# Antibody variants against a bacterial 4a-hydroxytetrahydrobiopterin dehydratase

Our target is a bacterial 4a-hydroxytetrahydrobiopterin dehydratase. The site we are looking at spans a helical surface, the loop that follows the first helix, and the neighboring strands. The binder is an antibody Fv, with its heavy chain (HC) and light chain (LC) each numbered sequentially.

Target sequence: MDKLTEEQINESMSSLPGWKHESGSIKKVFKTSSYPASMGFVTAIGGYCQKRNHHPDYILMKFKEVEVSFSTHSAGGITENDIEIARDLEKIPI

Starting design: VH: QVQLVQSGAEVKKPGASVKVSCKASGYTFANYALHWVRQAPGQGLEWMGYIHPKSRETKYNEKFKGKATMTSDTSASTAYMELSSLRSDDTAVYYCAREALMPNGEEYWGQGTTVTVSS VL: DIVMTQSPSTLSASVGDRVTITCKASQSVLDFLAWYQQKPGKAPKLLISDATNLQSGVPSRFSGSGSGTEFTLTISSLQPDDFATYFCQQYYSYPLTFGQGTKLEIK

Computed backbone of the complex, before any changes:
Amino acid sequence: MDKLTEEQINESMSSLPGWKHESGSIKKVFKTSSYPASMGFVTAIGGYCQKRNHHPDYILMKFKEVEVSFSTHSAGGITENDIEIARDLEKIPI
Amino acid sequence: QVQLVQSGAEVKKPGASVKVSCKASGYTFANYALHWVRQAPGQGLEWMGYIHPKSRETKYNEKFKGKATMTSDTSASTAYMELSSLRSDDTAVYYCAREALMPNGEEYWGQGTTVTVSS
Amino acid sequence: DIVMTQSPSTLSASVGDRVTITCKASQSVLDFLAWYQQKPGKAPKLLISDATNLQSGVPSRFSGSGSGTEFTLTISSLQPDDFATYFCQQYYSYPLTFGQGTKLEIK
């Protein structure tokens, strides 16, 4: 997987609401309705990441928020793998 | 010099269908999602969905599932939205747009297509 | 769906006035909030993105503030060209949703 250019990242993000490109990663803070909903969401993220064999820089769970950050360290930036997992996460009901 | 040029106004009877087009120029059509937004007379704006021409990914506002069908023709740099089983409350102006989701703040709107549904 | 509620629905003001328009989200949208201006018969025009980022070519008398669930569009000194309808829009999550609009009229 090749590192995406800035323009390619912008193109992909034209359909990814609430995502930001910062410091070589793409990130989103998901708001949830409760602490159990946050835990369930983290678990679902883990399942999608394992299925794709592509894991986040981090997942930060707060009481009613889950922040995720994705990059591809072997490529030194963002690849299509990062974009595809972001699309998967948008399908998870919160 | 990005331009989104939409097809002309349509007058339809209830039960008919209409297909609105949106021709893009000044950018690589296949690479960016194109969103559809409607505005009923004297009303606010409603997001209907998007199509990403390269991936062919679509997403619909649940309100318009079964009403709207979004397609694209990359060779013609044109997006389409078909509305089926028209009713009088489908009377609206329909816009295509590259909306505020653009990270660099570049957004562009078509001029709008008025669809009037009357008996 | 995240409901965006604008107030007031109609605002009467004079040239030179300072006006504010409020947008409330039914749940946090962080800073993923845009403001649009629309004149009759025309497509909306983006004024502000990410709650506070003024778009190129938009006069500096326009400003946005807020985050989370409450946002404000301010026009510091109204000009004749500013009489229009204003919409907020969230782009934090699908479906993307707009406020009902605020019509700014000459007093």
């Amino acid at each position: 997987m090749d590192k995406l250019t800035e323009e390619q990242i912008n193109e992909s993000m034209s359909s990814l609401p609430g995502w930001k490109h910062e410091s070589g990663s793409i990130k989103k803070v998901f708001k949830t309705s409760s602490y159990p909903a946050s835990m369930g969401f983290v678990t679902a993220i883990g399942g999608y990441c394992q299925k794709r064999n592509h894991h986040p820089d981090y997942i930060l769970m707060k009481f009613k928020e889950v922040e995720v950050s994705f990059s591809t360290h072997s490529a030194g930036g963002i690849t299509e793998n990062d974009i595809e997992i972001a699309r998967d996460l948008e399908k998870i009901p919160i | 010099q990005v331009q989104l040029v939409q097809s002309g106004a349509e007058v339809k009877k209830p039960g008919a269908s209409v297909k609105v087009s949106c021709k893009a120029s000044g950018y690589t059509f296949a690479n960016y999602a194109l969103h559809w937004v409607r505005q009923a007379p004297g009303q606010g704006l409603e997001w209907m969905g998007y199509i990403h021409p390269k991936s062919r990914e679509t997403k619909y506002n649940e309100k318009f599932k079964g009403k709207a069908t979004m397609t694209s023709d990359t060779s013609a740099s044109t997006a389409y939205m078909e509305l089926s089983s028209l009713r009088s409350d489908d009377t609206a102006v329909y816009y295509c747009a590259r909306e505020a989701l653009m990270p660099n703040g570049e957004e562009y709107w078509g001029q709008g297509t008025t669809v009037t549904v009357s008996s | 769906d995240i409901v965006m509620t604008q107030s007031p629905s109609t605002l009467s003001a004079s040239v030179g006035d300072r006006v504010t328009i409020t947008c409330k989200a039914s749940q946090s949208v962080l800073d993923f909030l845009a403001w649009y201006q629309q004149k009759p018969g025309k497509a909306p025009k983006l004024l502000i993105s990410d709650a506070t980022n003024l778009q190129s070519g938009v006069p500096s008398r326009f400003s946005g503030s807020g985050s989370g669930t409450e946002f404000t569009l301010t026009i510091s000194s109204l000009q004749p060209d500013d009489f229009a309808t204003y919409f907020c829009q969230q782009y934090y999550s699908y479906p993307l949703t707009f406020g009902q609009g605020t019509k700014l009229e000459i007093k």

All structures here are modeled, and the effects on binding are estimates that no experiment has tested.

At the outset, the HC covers target Glu11, Ser14 and Ser15 and reaches Arg87. The LC lies along target Pro17 to Lys20 and the strand from Lys28 to Lys31. We build each variant on the best design so far, the working design, and compare the two.

## LC Tyr91 to Arg

Changing LC Tyr91 to Arg is predicted to be very harmful. The tyrosine's backbone hydrogen-bonds to the backbone of target Gly18, and with arginine the complex cannot be modeled reliably. Arginine has the same backbone groups, so the trouble may lie in how its charged side chain fits within the antibody.

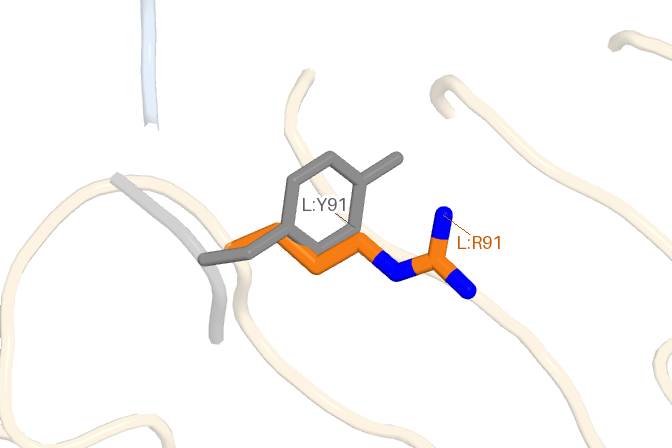
LC Tyr91 to Arg, with the old side chain gray and the new one orange; target residues, blue in close-ups, are too distant to appear here. Here and below, any dashes link polar atoms that lie close in one sampled model; the description keeps to bonds found in a majority of the models.

## LC Tyr94 to Leu

LC Tyr94 to Leu is predicted to be harmless, though it brings no gain and we keep tyrosine. Leucine gives up a hydrogen bond to the backbone of target Ser15 but still rests against Pro17, which suggests that the bond is dispensable here.

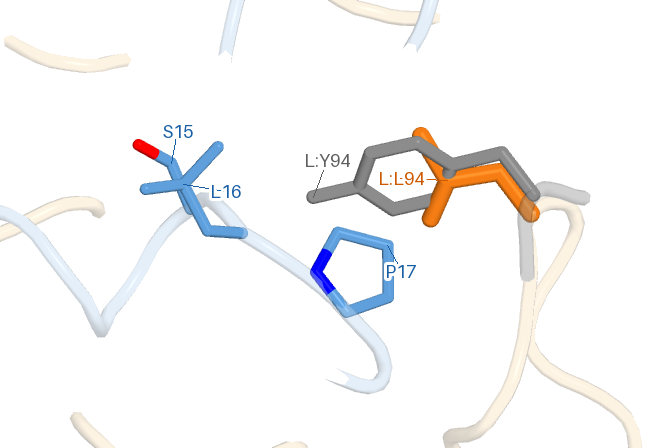
LC Tyr94 to Leu beside target Ser15, Leu16 and Pro17.

## HC Met102 to Gly

With HC Met102 changed to Gly, predicted binding is about the same. The contact with target Ser14 disappears, while HC Tyr32 gains a hydrogen bond to target Glu7. Either methionine contributes little or the new bond compensates. The working design stays as it is.

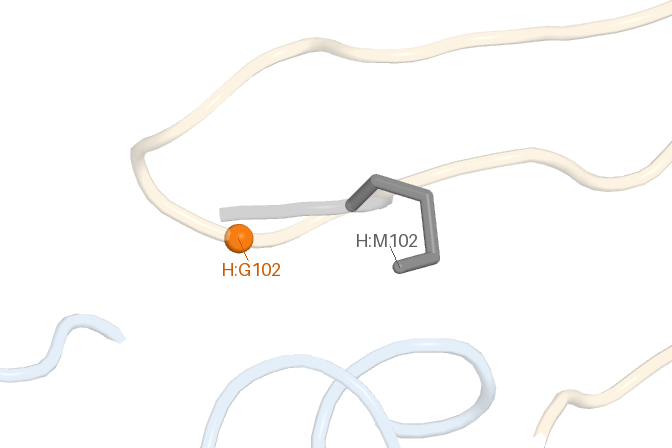
HC Met102 to Gly, with the old binder laid onto the new pose and no target residue near enough to draw.

## HC Tyr32 to Val and HC Ala33 to Leu

Together, HC Tyr32 to Val and HC Ala33 to Leu underperform badly in silico. Tyr32 originally leans on target Glu11, while Ala33 sits against target Ser14 and Ser15, its backbone hydrogen-bonded to Ser14. The variant has no trustworthy placement. Leucine may crowd this close approach, but we cannot separate that from losing the ring.

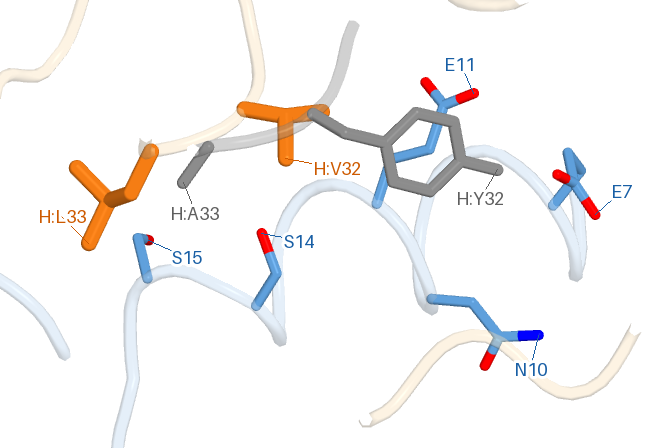
HC Tyr32 to Val and Ala33 to Leu, with target Glu11, Ser14 and Ser15.

## HC Pro103 to Thr and LC Ser93 to Val

Pairing HC Pro103 to Thr with LC Ser93 to Val is predicted to be neutral. Unlike proline, threonine consistently touches target Asn10 and Ser14, and its backbone hydrogen-bonds to Asn10. However, HC His35 loses its bond to the target Ser14 backbone, perhaps offsetting the gain. LC position 93 only grazes target Pro17 either way. Neither mutation is kept.

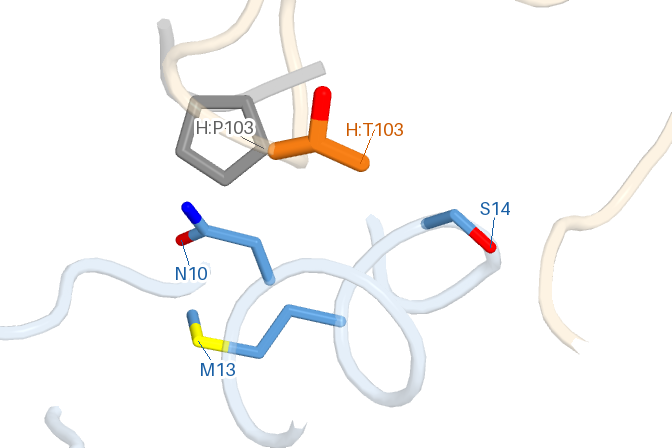
HC Pro103 to Thr near target Asn10, Met13 and Ser14.

## LC Phe32 to Ile and LC Tyr92 to Lys

The variant with LC Phe32 to Ile and LC Tyr92 to Lys is predicted to bind far worse. Phe32 lies across target Gly18, Trp19 and Lys20, while Tyr92 both contacts and hydrogen-bonds to target Lys28, Val29 and Lys31. Without them, no dependable pose emerges. Losing broad aromatic surfaces could explain this, as could placing a positive charge among the target's lysines.

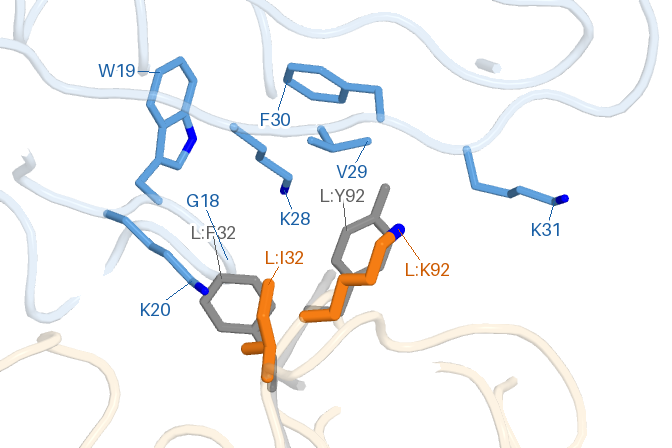
LC Phe32 to Ile and Tyr92 to Lys, with target Gly18 to Lys20 and Lys28 to Lys31.

## HC Glu57 to Gln

HC Glu57 to Gln is predicted to be helpful and enters the working design. Glutamate forms a salt bridge with target Arg87, whereas neutral glutamine merely brushes that residue. We would normally expect a cost, so the contacts do not explain this gain.

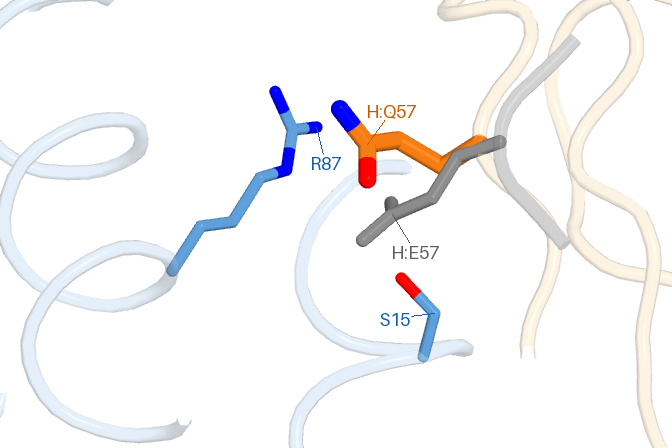
HC Glu57 to Gln with target Ser15 and Arg87.

## HC Pro103 to Thr

On its own, HC Pro103 to Thr is predicted to be very harmful. In the current working design, proline rests against target Asn10, and with threonine the pose becomes uncertain. The earlier, neutral variant had LC Val93 and HC Glu57, so the effect seems to depend on background, for reasons the contacts leave open.

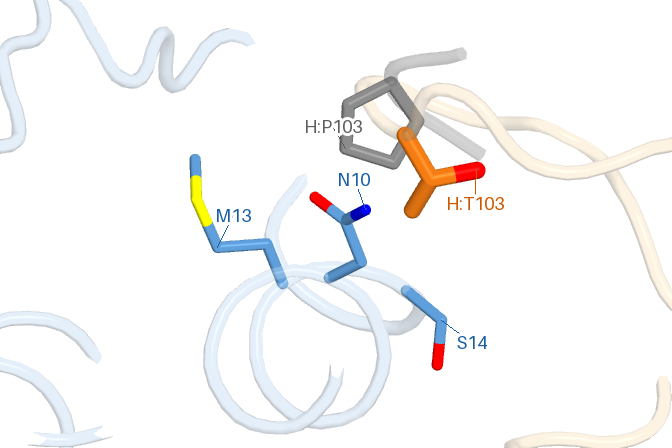
HC Pro103 to Thr alongside target Asn10, Met13 and Ser14.

## HC Asn31 to Ser and LC Tyr91 to Arg

When we combine HC Asn31 to Ser with LC Tyr91 to Arg, the variant underperforms by a wide margin in silico. The original residues hydrogen-bond to target Glu11 and Gly18, respectively, and the new complex is too uncertain to read. Arginine was already damaging alone, so we learn little about serine.

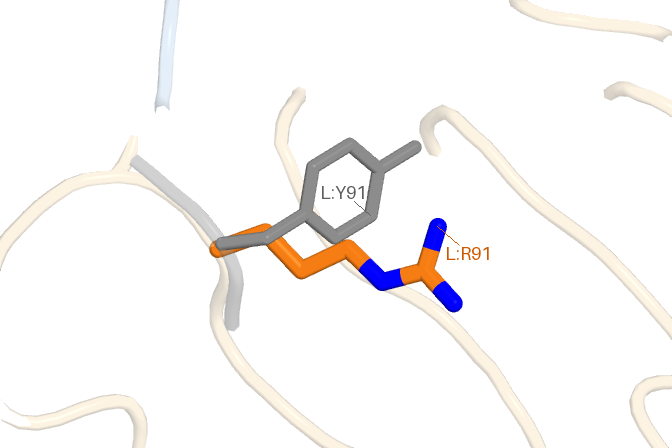
LC Tyr91 to Arg, with the variant laid onto the earlier design's pose and no target residue within drawing range.

## HC Lys54 to Tyr

Replacing HC Lys54 with Tyr gives a variant predicted to bind much worse. Lysine has no persistent target contact at this stage, yet with tyrosine the antibody cannot be placed with confidence. The contacts offer no explanation, and we see that an apparently idle position is not necessarily free to change.

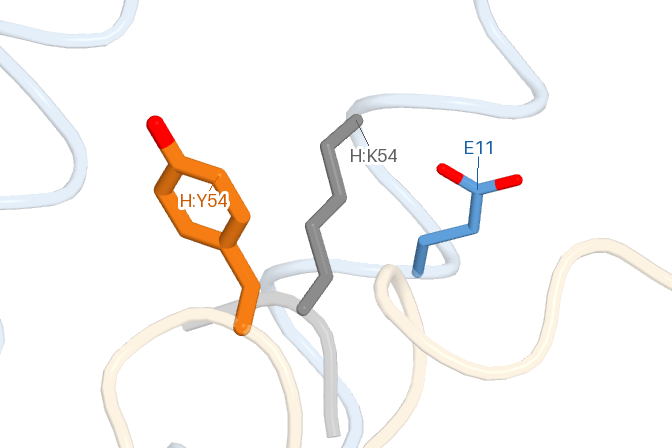
HC Lys54 to Tyr near target Glu11.

## HC Ser55 to Tyr

HC Ser55 to Tyr outperforms the working design in silico, and we carry it forward. Serine hardly reaches target Arg87. Tyrosine lies against target Arg87 and Glu80 and hydrogen-bonds to Ser12 and Glu80. A long ring with a polar tip plausibly suits this span between helices, enough to outweigh the contacts lost between HC Met102 and target Ser14 and between LC Ser28 and target Lys31.

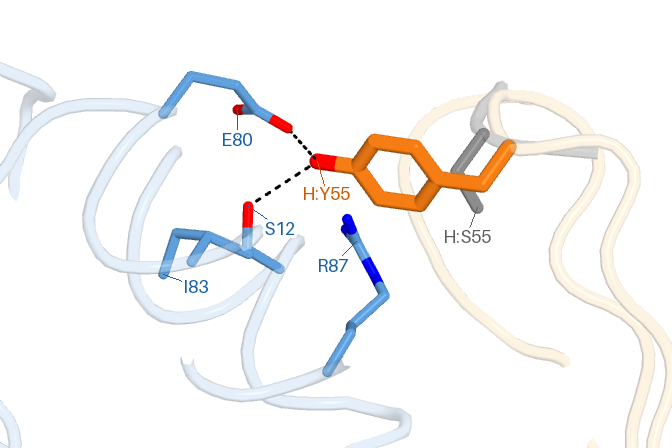
HC Ser55 to Tyr among target Ser12, Glu80, Ile83 and Arg87.

## HC His52 to Phe and HC Gln57 to Glu

With HC His52 to Phe and HC Gln57 to Glu, the antibody is predicted to bind better, and both mutations are kept. Phenylalanine trades histidine's hydrogen bond to the target Glu11 backbone for packing against Ser12 and Ser15. Glutamate restores the salt bridge to target Arg87.

Elsewhere, HC Lys54 gains a hydrogen bond to target Ser12, and LC Tyr94 settles against target Ser15. Since glutamine was favored earlier, it is tempting to credit phenylalanine, but this pair does not isolate it.

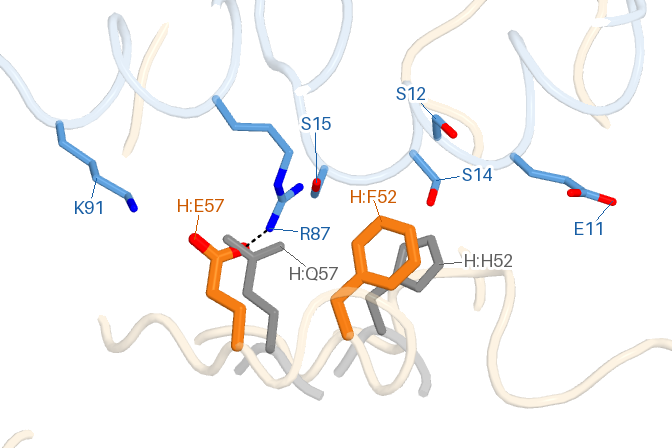
HC His52 to Phe and Gln57 to Glu, with target Glu11, Ser12, Ser15 and Arg87.

## HC Met102 to Tyr

HC Met102 to Tyr is predicted to be harmless but no better, so methionine stays. By now methionine touches target Asn10 and Met13. Tyrosine keeps those contacts and adds packing and a hydrogen bond with target His21, while HC Lys54 loses its bond to target Ser12. The gains and the loss may cancel.

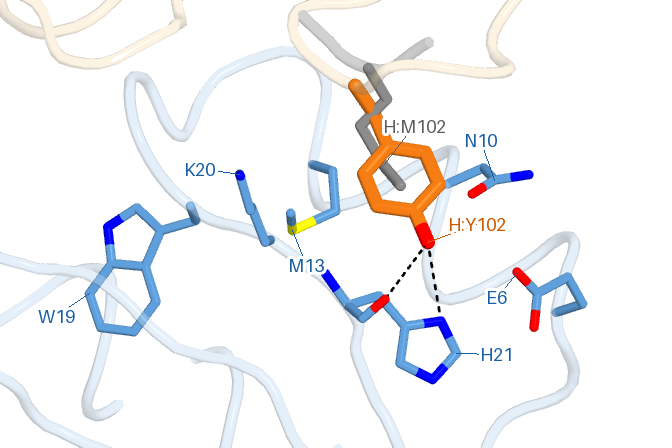
HC Met102 to Tyr with target Asn10, Met13 and His21.

## LC Ser28 to Trp and LC Tyr91 to Val

The combination of LC Ser28 to Trp and LC Tyr91 to Val underperforms in silico. Where serine only skims target Lys31, tryptophan presses against Val29 and Lys31, and valine preserves the backbone bond to target Gly18. But LC Tyr92 loses its packing against target Lys31, as does LC Tyr94 against target Ser15. Either mutation might be shifting the loop that carries these tyrosines.

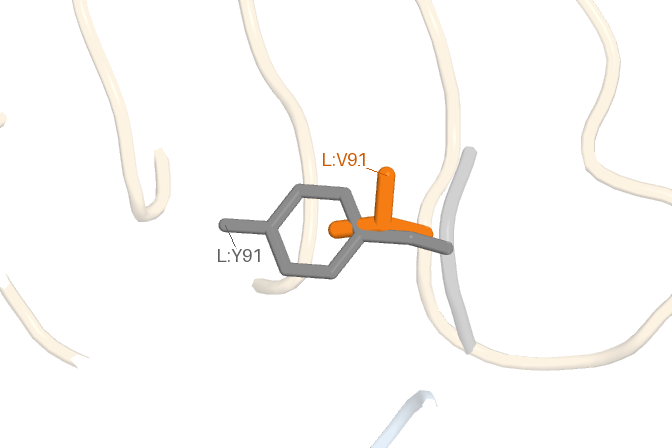
LC Tyr91 to Val, with no target residue close enough to show.

## HC Tyr55 to Gln

Changing HC Tyr55 to Gln is predicted to be strongly harmful. Glutamine touches and hydrogen-bonds to target Arg87, but tyrosine's links to Ser12 and Glu80 are gone. HC Lys54 also loses its hydrogen bond to target Ser12 and a salt bridge with Glu80. As with serine, polarity alone seems insufficient without the ring's reach and surface.

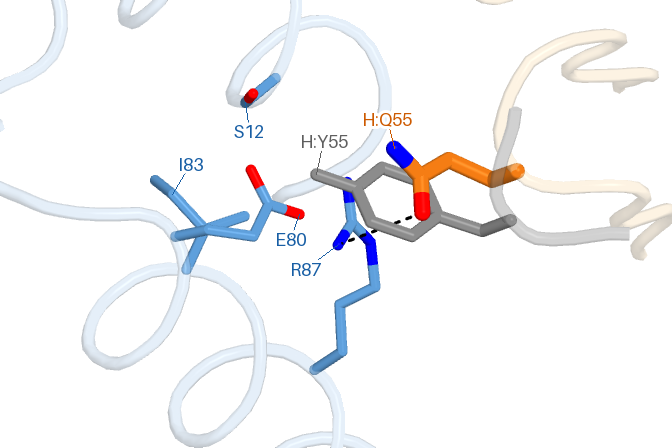
HC Tyr55 to Gln among target Ser12, Glu80, Ile83 and Arg87.

## HC Met102 to Leu

HC Met102 to Leu is predicted to be helpful and joins the working design. The side chain moves from target Asn10 and Met13 to Ser14, Ser15 and Pro17, while HC Leu101 gives up its contacts with those serines. LC Leu30 also gains contact with target Lys31. Glycine and tyrosine made little difference, so the benefit may come from leucine's branched shape fitting where helix turns into loop.

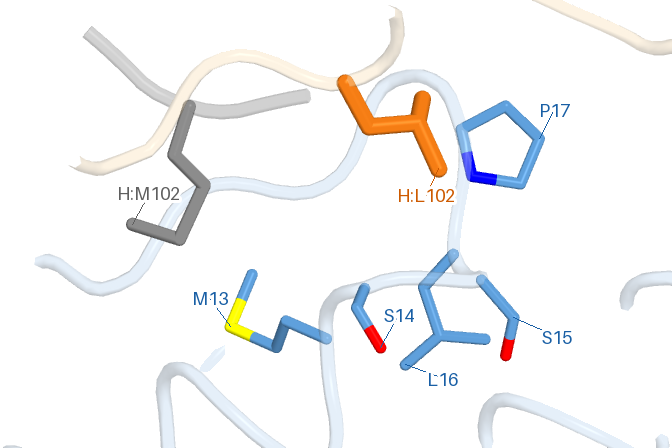
HC Met102 to Leu by target Met13 to Pro17, with the old binder laid onto the new pose.

## HC Phe52 to Thr

With HC Phe52 changed to Thr, the variant is predicted to bind far worse. Threonine loses the ring's packing against target Ser12 and Ser15 and only brushes Arg87. HC Tyr55 also shifts its packing from target Glu80 to Ile83. Threonine is probably too small to fill the space that a ring occupies here.

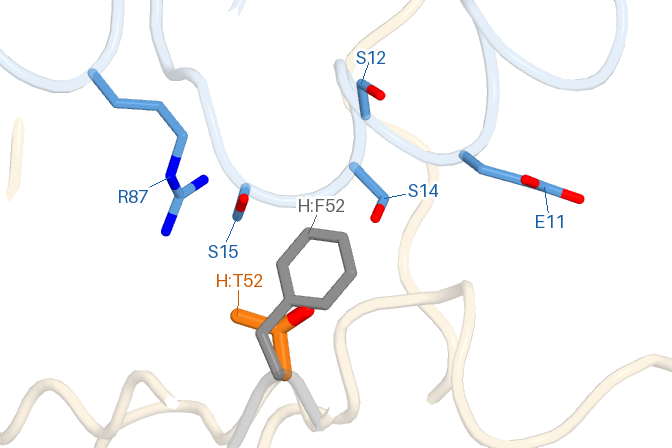
HC Phe52 to Thr with target Ser12, Ser15 and Arg87.

## LC Asp31 to Thr and LC Tyr94 to Phe

LC Asp31 to Thr together with LC Tyr94 to Phe is predicted to be harmful. Threonine cannot keep the salt bridge to target Lys20. Phenylalanine still rests on target Ser15 and Pro17 but lacks the hydrogen bond to the Ser15 backbone. HC Ala33, HC Phe52 and LC Leu30 also lose packing against target Ser15, Ser12 and Lys31, respectively.

Leucine at LC position 94 shed the same hydrogen bond harmlessly, which points toward the salt bridge, although that comparison comes from a different background.

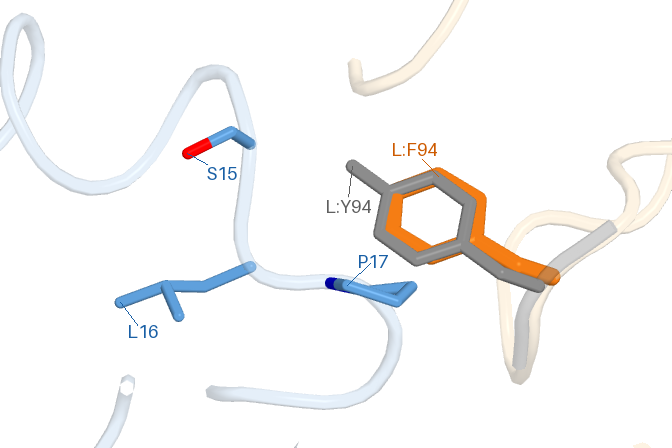
LC Tyr94 to Phe beside target Ser15, Leu16 and Pro17.

## The resulting design and what the target wants

The best design overall carries HC His52 to Phe, Ser55 to Tyr and Met102 to Leu, with HC position 57 back at its starting glutamate and the LC unchanged. It is predicted to bind far better than the start, and its interface is modeled with confidence.

Final design: VH: QVQLVQSGAEVKKPGASVKVSCKASGYTFANYALHWVRQAPGQGLEWMGYIFPKYRETKYNEKFKGKATMTSDTSASTAYMELSSLRSDDTAVYYCAREALLPNGEEYWGQGTTVTVSS VL: DIVMTQSPSTLSASVGDRVTITCKASQSVLDFLAWYQQKPGKAPKLLISDATNLQSGVPSRFSGSGSGTEFTLTISSLQPDDFATYFCQQYYSYPLTFGQGTKLEIK

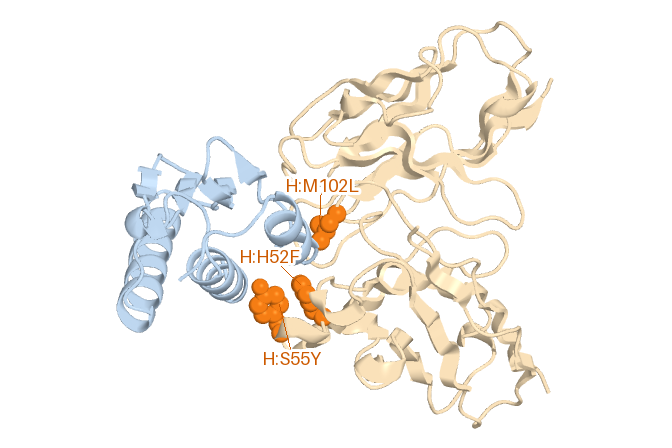
The whole final complex, with the target pale blue, the binder pale orange and the side chains that differ from the start as orange spheres.

So what do the predictions favor? Against the helices, they favor aromatic rings: HC Phe52 over target Ser12 and Ser15, and HC Tyr55 spanning target Ser12, Glu80 and Arg87. Where the first helix becomes a loop, they favor a branched hydrophobic residue, HC Leu102. Nearby, the small HC Ala33 and HC His35 hydrogen-bond to target Ser14.

Along the loop and strands, the models favor retaining LC Phe32, Tyr91 and Tyr92, plus the acidic LC Asp31 opposite target Lys20, though much of that evidence comes from paired mutations. HC Lys54 and Glu57 complement target Glu80 and Arg87, but the value of the Glu57 bridge remains unsettled.

The predictions argue against arginine at LC 91, tyrosine at HC 54, and smaller polar residues in place of the rings at HC 52 and 55. They also suggest caution with bulk at HC 33, positive charge at LC 92, and replacing HC Pro103. Added contacts do not reliably help on this surface, so each side chain is best judged together with what its neighbors gain or lose.